A phenylalanine on a loop, with a tryptophan nearby, marked the site where a 94-residue minibinder was modelled against a HIT family protein from the Rhizobium/Agrobacterium group. Every structure here, and every judgment that binding rose, fell or held steady, came from computation rather than measurement.

Target sequence: MKFEQTIFRDDNPWFIGETRLSYLILNFDQSYLGRSILVPKNETPDLESLEEGAVGPLMLEVAQIGRHIKTEFKADRMNYASLGNVVAQLHWHLIPRYEDDLNWGAPPWPVREPRTPSDAERQSSIQRIRRVVALI

Starting binder: GVKFFAPNLSDDQDVFSAEHEGWSFIFVFDRQGLITVYFYELTDDPDAEIYKVQFNLPPGVDPEDYLEEALEKALEAKRSGRYKKAPNASARRR

Computed backbone of the complex, before any changes:
Amino acid sequence: MKFEQTIFRDDNPWFIGETRLSYLILNFDQSYLGRSILVPKNETPDLESLEEGAVGPLMLEVAQIGRHIKTEFKADRMNYASLGNVVAQLHWHLIPRYEDDLNWGAPPWPVREPRTPSDAERQSSIQRIRRVVALI
Amino acid sequence: GVKFFAPNLSDDQDVFSAEHEGWSFIFVFDRQGLITVYFYELTDDPDAEIYKVQFNLPPGVDPEDYLEEALEKALEAKRSGRYKKAPNASARRR
Repeated sequence: MKFEQTIFRDDNPWFIGETRLSYLILNFDQSYLGRSILVPKNETPDLESLEEGAVGPLMLEVAQIGRHIKTEFKADRMNYASLGNVVAQLHWHLIPRYEDDLNWGAPPWPVREPRTPSDAERQSSIQRIRRVVALI
Repeated sequence: GVKFFAPNLSDDQDVFSAEHEGWSFIFVFDRQGLITVYFYELTDDPDAEIYKVQFNLPPGVDPEDYLEEALEKALEAKRSGRYKKAPNASARRR
């Protein structure tokens, strides 16, 4: 069960879809409703290892998807993070944030027990995000 | 055979999921060797209850190699009623 073989499959319940440059999956922890992971199709561990011309178009996709998620899930802000300490494949967390969250002034990690979606909520969230993915 | 999927790229946990006999199971392996399995019925009710059970990963075992055993343990816990309620995302008001 390698990363590529398990995440980018149409039969994966968490797979949202793909854009020209990226794959998108729904994060199992929906404490931040709509939280998703964007994985560049370019297999590299690091942002700084991308060819110069690849960075701009990729970041445009991140912004486009983030804007849609922000609007759809009525977030007050989006947080964007690319870490990679444990999983070395370059990826971005797209995290809706709300001013009335108890941890508003802090990063989204590592504070609490995850809140998994019901199957109905998972399907609903995926469909809401998939609409923008089909356009990119 | 049961298919397992990776529903995230967690930097602090290994996470896998599977669907089995009308239920979804999410397997969360923390860095200290604790396994938490969240499970819920595949239904169109957005407020469906989420349950959880916890047990330990044997020392030296790769999470990917333990998934079938973890599912079996979760199924036994489910049959015997040895599980707890877990928080769900439906508590969000958005």

The binder laid its N-terminal loop along the target from Met1 to His93, while its strands faced the target's Trp14, Phe28 and Glu113 to Asp119. Each trial was compared with the baseline, the best design up to that point.

When I26W+A89E was introduced in trial 1, the predicted verdict was severe impairment. The binder's Ile26, on strand 2, had rested against the target's Trp14, Phe28 and Thr116, and its loop residue Ala89 against the target's Gln30 and Pro117. The variant could not be placed reliably, so crowding by either larger side chain was only a guess.

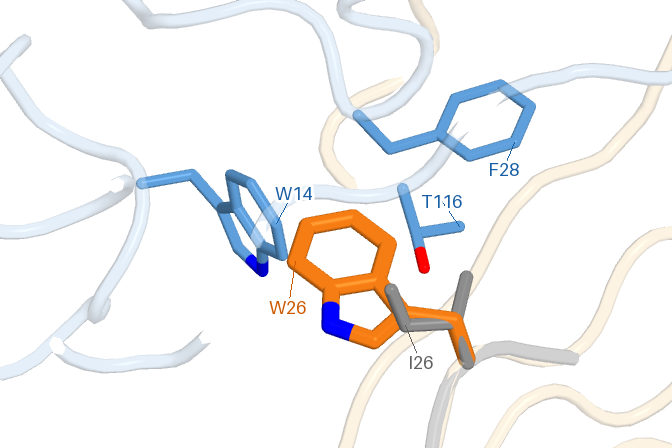
I26W overlaid on the earlier pose near the target's Trp14, Phe28 and Thr116, with the old side chain gray, the new one orange and target residues blue. In every panel, a dashed line is a polar contact in that particular model; the description keeps to bonds found in a majority of the models.

Trial 2 brought S17L+Y38K, whose computed effect was strongly unfavorable. On the binder's strands, Ser17 had hydrogen-bonded to the target's Trp14, and Tyr38 had lain against the target's Pro114 and Thr116. Leucine lacks the hydroxyl and lysine the flat ring, but no trustworthy pose emerged to show which mattered.

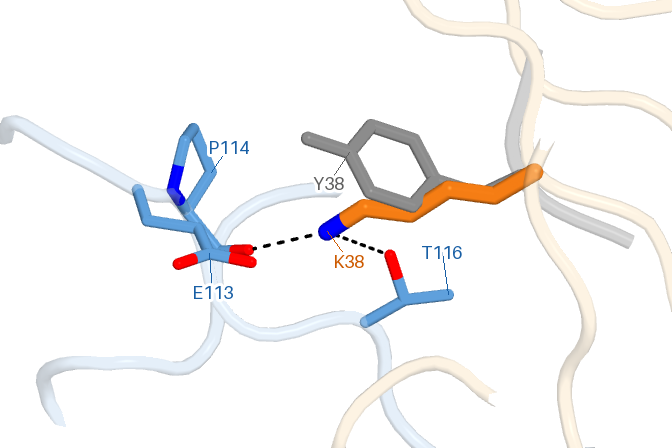
Y38K with the target's Glu113, Pro114 and Thr116.

In trial 3 the binder received L9R+E64Y, and predicted binding declined steeply. Its loop residue Leu9 had nestled among the target's Phe3, Ile7, Ile37, Val87 and His91, while Glu64, on helix 1, touched the target's Met1. The pose was again uncertain, though burying a charge in that greasy pocket was a plausible cost.

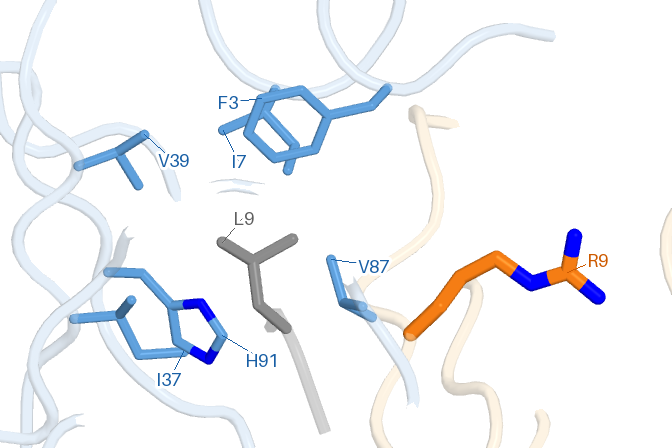
L9R overlaid on the earlier pose among the target's Phe3, Ile7, Ile37, Val39, Val87 and His91.

A6L+S10D, in trial 4, merited a look for improving predicted binding. Both original loop residues had only grazed the target. Now the binder's Leu6 packed against the target's Ile7, and its Asp10 formed a salt bridge with the target's Arg35. Next door, the binder's Asp11 shifted from the target's Leu83 and His93 toward Asn85 and Val86. Either substitution could have helped, and both entered the baseline.

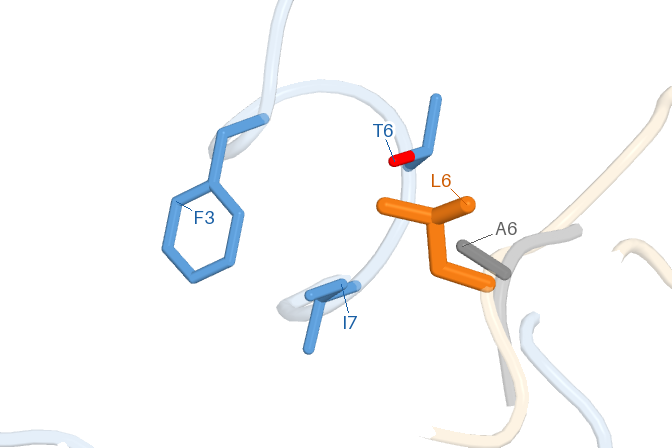
A6L with the target's Phe3, Thr6 and Ile7.

Bearing P7I+N88S in trial 5, the binder was expected to bind about as strongly as before. Its Ile7 kept proline's contact with the target's Trp14 but lost the packing and backbone hydrogen bond with Phe28. Its Ser88 gave up asparagine's backbone hydrogen bond to the target's Arg115. Those contacts seemed dispensable, or were offset elsewhere, and the baseline stayed.

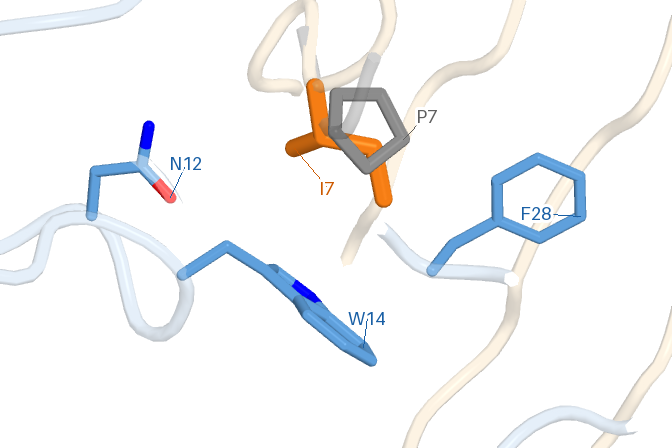
P7I with the target's Asn12, Trp14 and Phe28.

With F5L+E64I introduced in trial 6, the modelled verdict was heavy impairment. The binder's Phe5 had spread across the target's Asp11, Asn12 and Pro13, whereas leucine reached only Asn12. Its Ile64 gained contact with the target's Phe3, which perhaps could not make up for the missing ring.

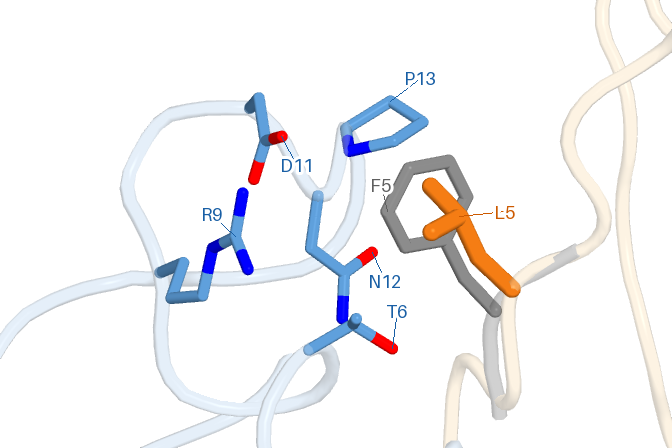
F5L with the target's Thr6, Arg9, Asp11, Asn12 and Pro13.

For P7I+N8D, in trial 7, the computed effect was favorable. The binder's Ile7 behaved as before, while its Asp8 kept asparagine's packing on the target's Phe28 and added a hydrogen bond to Asn27, a natural donor for a carboxylate. Since P7I had been neutral alongside N88S, N8D was the likelier contributor. Both substitutions were carried forward.

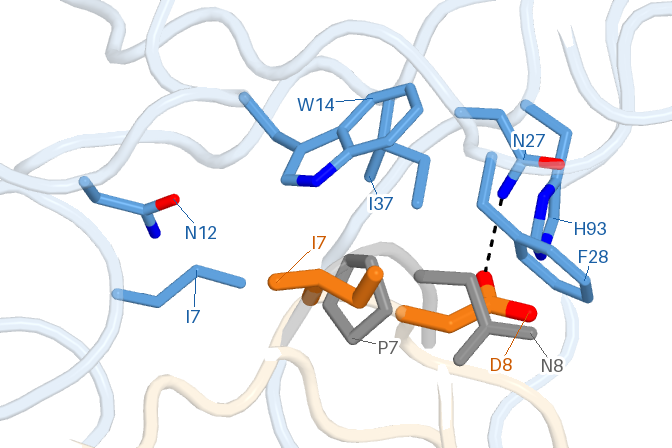
P7I+N8D with the target's Ile7, Asn12, Trp14, Asn27, Phe28, Ile37 and His93.

Trial 8 changed the binder by L6D+V28P, and predicted binding dropped sharply. Its Leu6 had by then settled against the target's Phe3, a hydrophobic contact that aspartate lost. Its Pro28 still met the target's Phe28, as valine had, but proline lacks a backbone NH and may have disturbed strand 2.

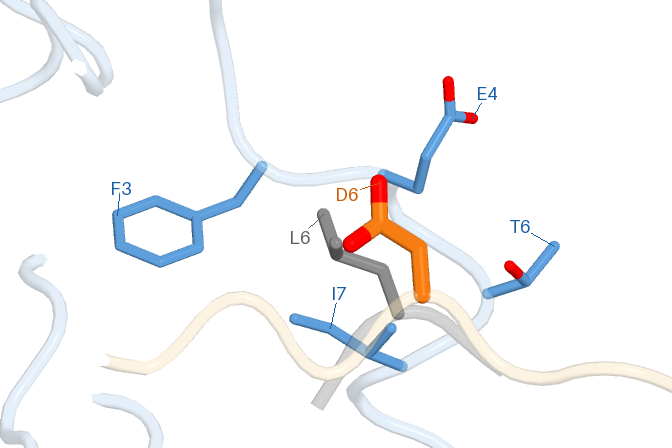
L6D with the target's Phe3, Glu4, Thr6 and Ile7.

V15I+R31Y drew attention in trial 9 for impairing modelled binding. On strand 1, the binder's Ile15 touched the target's Phe28 just as valine had. Its loop residue Arg31 had brushed the target's Val86, and tyrosine found no lasting partner. These small local differences did not explain the decline.

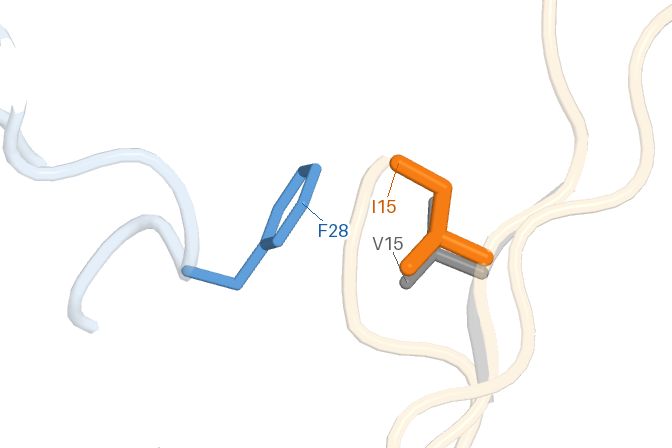
V15I with the target's Phe28.

Carrying R31I+Y38L in trial 10, the binder was predicted to bind less strongly. Its Ile31 made no stable contact, and its Leu38 met the target's Phe28 instead of Pro114 and Thr116. Rings stack well on proline, so losing tyrosine may have hurt, as it may have in trial 2.

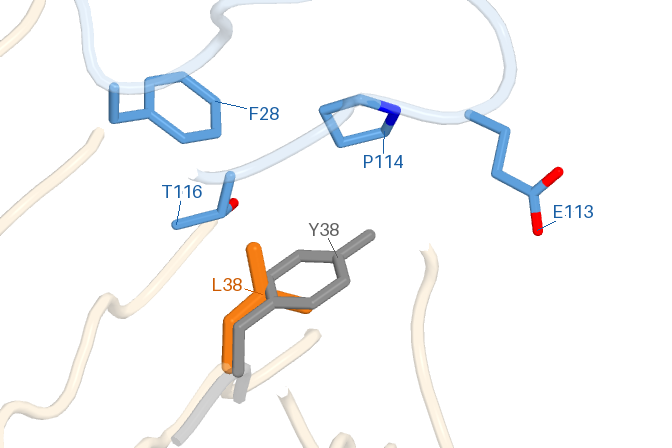
Y38L with the target's Phe28, Glu113, Pro114 and Thr116.

Once I26Y+E64Y was introduced in trial 11, the computed verdict was severe impairment. The binder's Tyr26 kept the target's Trp14 and Thr116 but lost Phe28, and its Tyr64 left the target's Met1 and only skimmed Thr6. Together with trial 1, this suggested limited room at position 26, although E64Y had also appeared in an earlier steep decline.

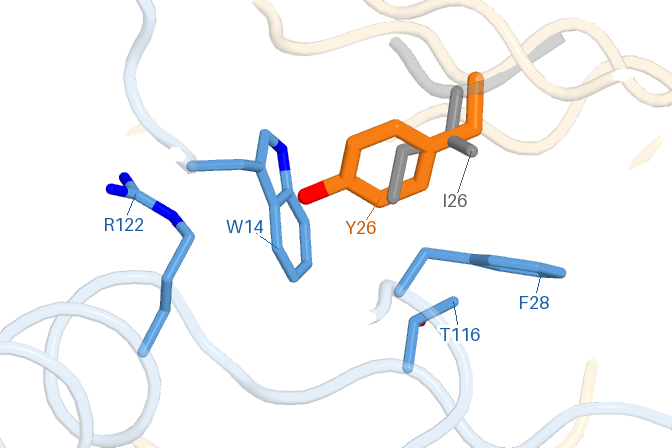
I26Y with the target's Trp14, Phe28, Thr116 and Arg122.

Trial 12 tested D11Y+D45T, with a highly unfavorable predicted effect. The binder's Asp11 had hydrogen-bonded to the target's backbone from Gly84 to Val87, the kind of loop whose NH groups can cradle a carboxylate. Tyrosine lost those bonds and lay against the target's Leu83 and Trp109. The binder's loop position 45 stayed peripheral, making D11Y the likelier cause.

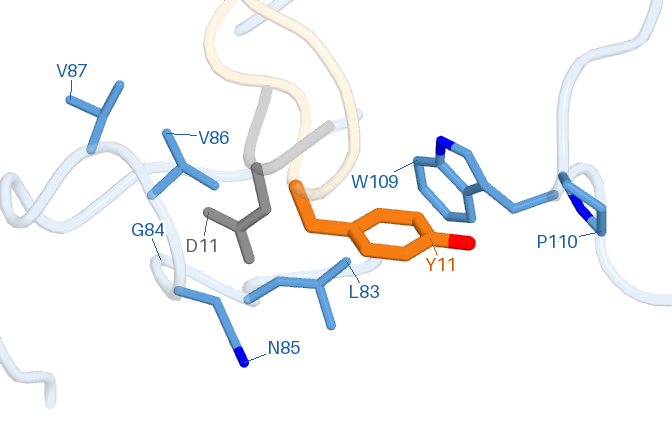
D11Y with the target's Leu83 to Val87, Trp109 and Pro110.

The change in trial 13 was D11L+A89I, and the computed outcome was a decline. The binder's Leu11 touched the target's Leu83 and Asn85, but again the hydrogen bonds vanished. Its Ile89 added packing on the target's Arg115 and lost the backbone bond to Thr116. Nonpolar contact seemed a poor trade for these polar links.

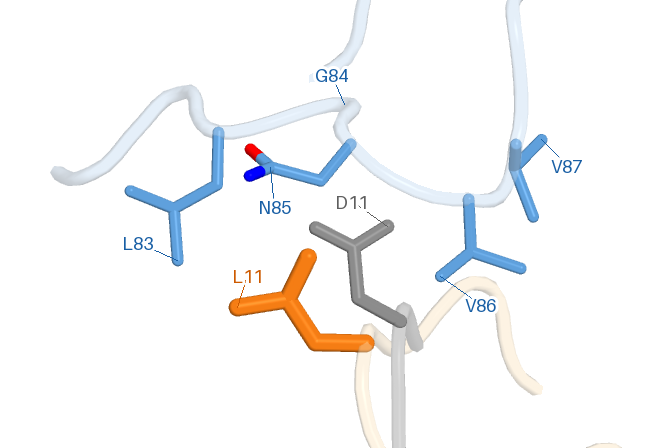
D11L with the target's Leu83, Gly84, Asn85, Val86 and Val87.

L42H+S90V, in trial 14, was notable for greatly weakening predicted binding. The binder's loop residue Leu42 had leaned on the target's Asp119, which histidine hardly reached, and its Val90 only brushed the target's Arg115, where serine had had no steady partner. Such modest changes left the size of the drop unexplained.

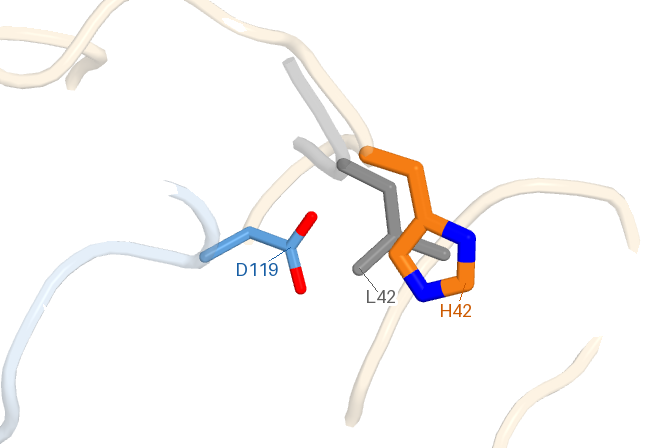
L42H with the target's Asp119.

With I26V+A91R in trial 15, the binder was expected to bind more strongly. Its smaller Val26 kept the target's Phe28 while releasing Trp14 and Thr116, and its loop position 91 had no lasting target contact before or after. The binder's Phe5 and Leu6 gained contacts with the target's Thr6. Less bulk may have let the binder settle better, though an indirect effect of its Arg91 remained possible. This pair joined the baseline.

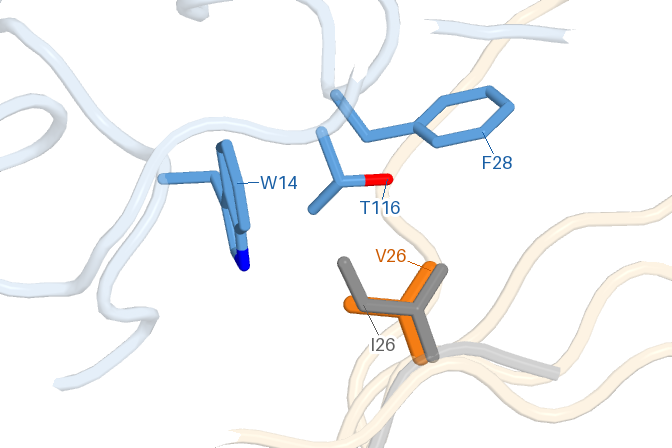
I26V with the target's Trp14, Phe28 and Thr116.

When F5I+L42R was introduced in trial 16, the predicted verdict was a large impairment. The binder's Ile5 kept the target's Thr6 and Asn12 but lost Arg9, Asp11 and Pro13, echoing the shrunken footprint of leucine there. Its Arg42 packed on the target's Asp119, as leucine had, without forming a salt bridge.

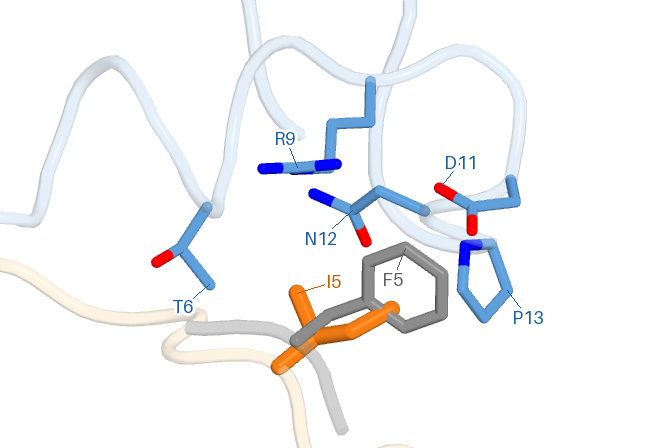
F5I with the target's Thr6, Arg9, Asp11, Asn12 and Pro13.

The best design overall came from trial 15 and carried A6L+P7I+N8D+S10D+I26V+A91R. It was predicted to bind far better than the start, with a confidently modelled interface, although the salt bridge from its Asp10 was no longer evident.

Final binder: GVKFFLIDLDDDQDVFSAEHEGWSFVFVFDRQGLITVYFYELTDDPDAEIYKVQFNLPPGVDPEDYLEEALEKALEAKRSGRYKKAPNASRRRR

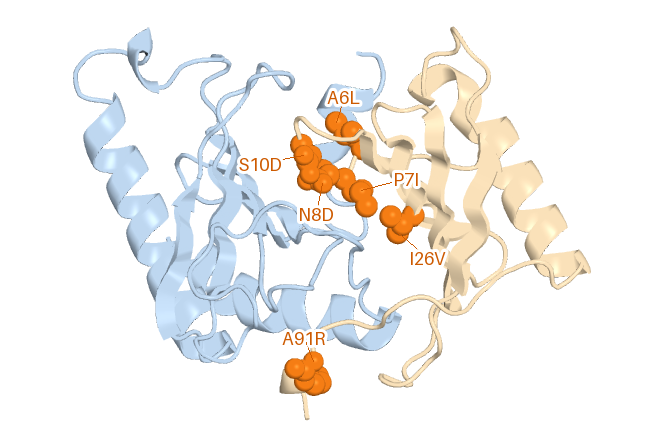
The final complex, with the target pale blue, the binder pale orange and side chains that differ from the start as orange spheres.

Because substitutions came in pairs, the lessons for single positions remained inferences. In the binder's N-terminal loop, the predictions favored a broad ring at position 5 over the target's Asn12 and Pro13, and leucines at 6 and 9 against the hydrophobic surface around the target's Phe3, Ile7 and Val87. They also favored aspartates at 8, for the target's Asn27, and at 11, for its Gly84 to Val87 backbone. On the strands, they preferred compact valines at 15, 26 and 28 around the target's Phe28, and tyrosine at 38 on its Pro114. Leucine at 42 and alanine at 89 were best left alone. The predictions argued against charges at 6 or 9, aromatic bulk at 26, proline in strand 2, and giving up the ring at 5 or the carboxylate at 11.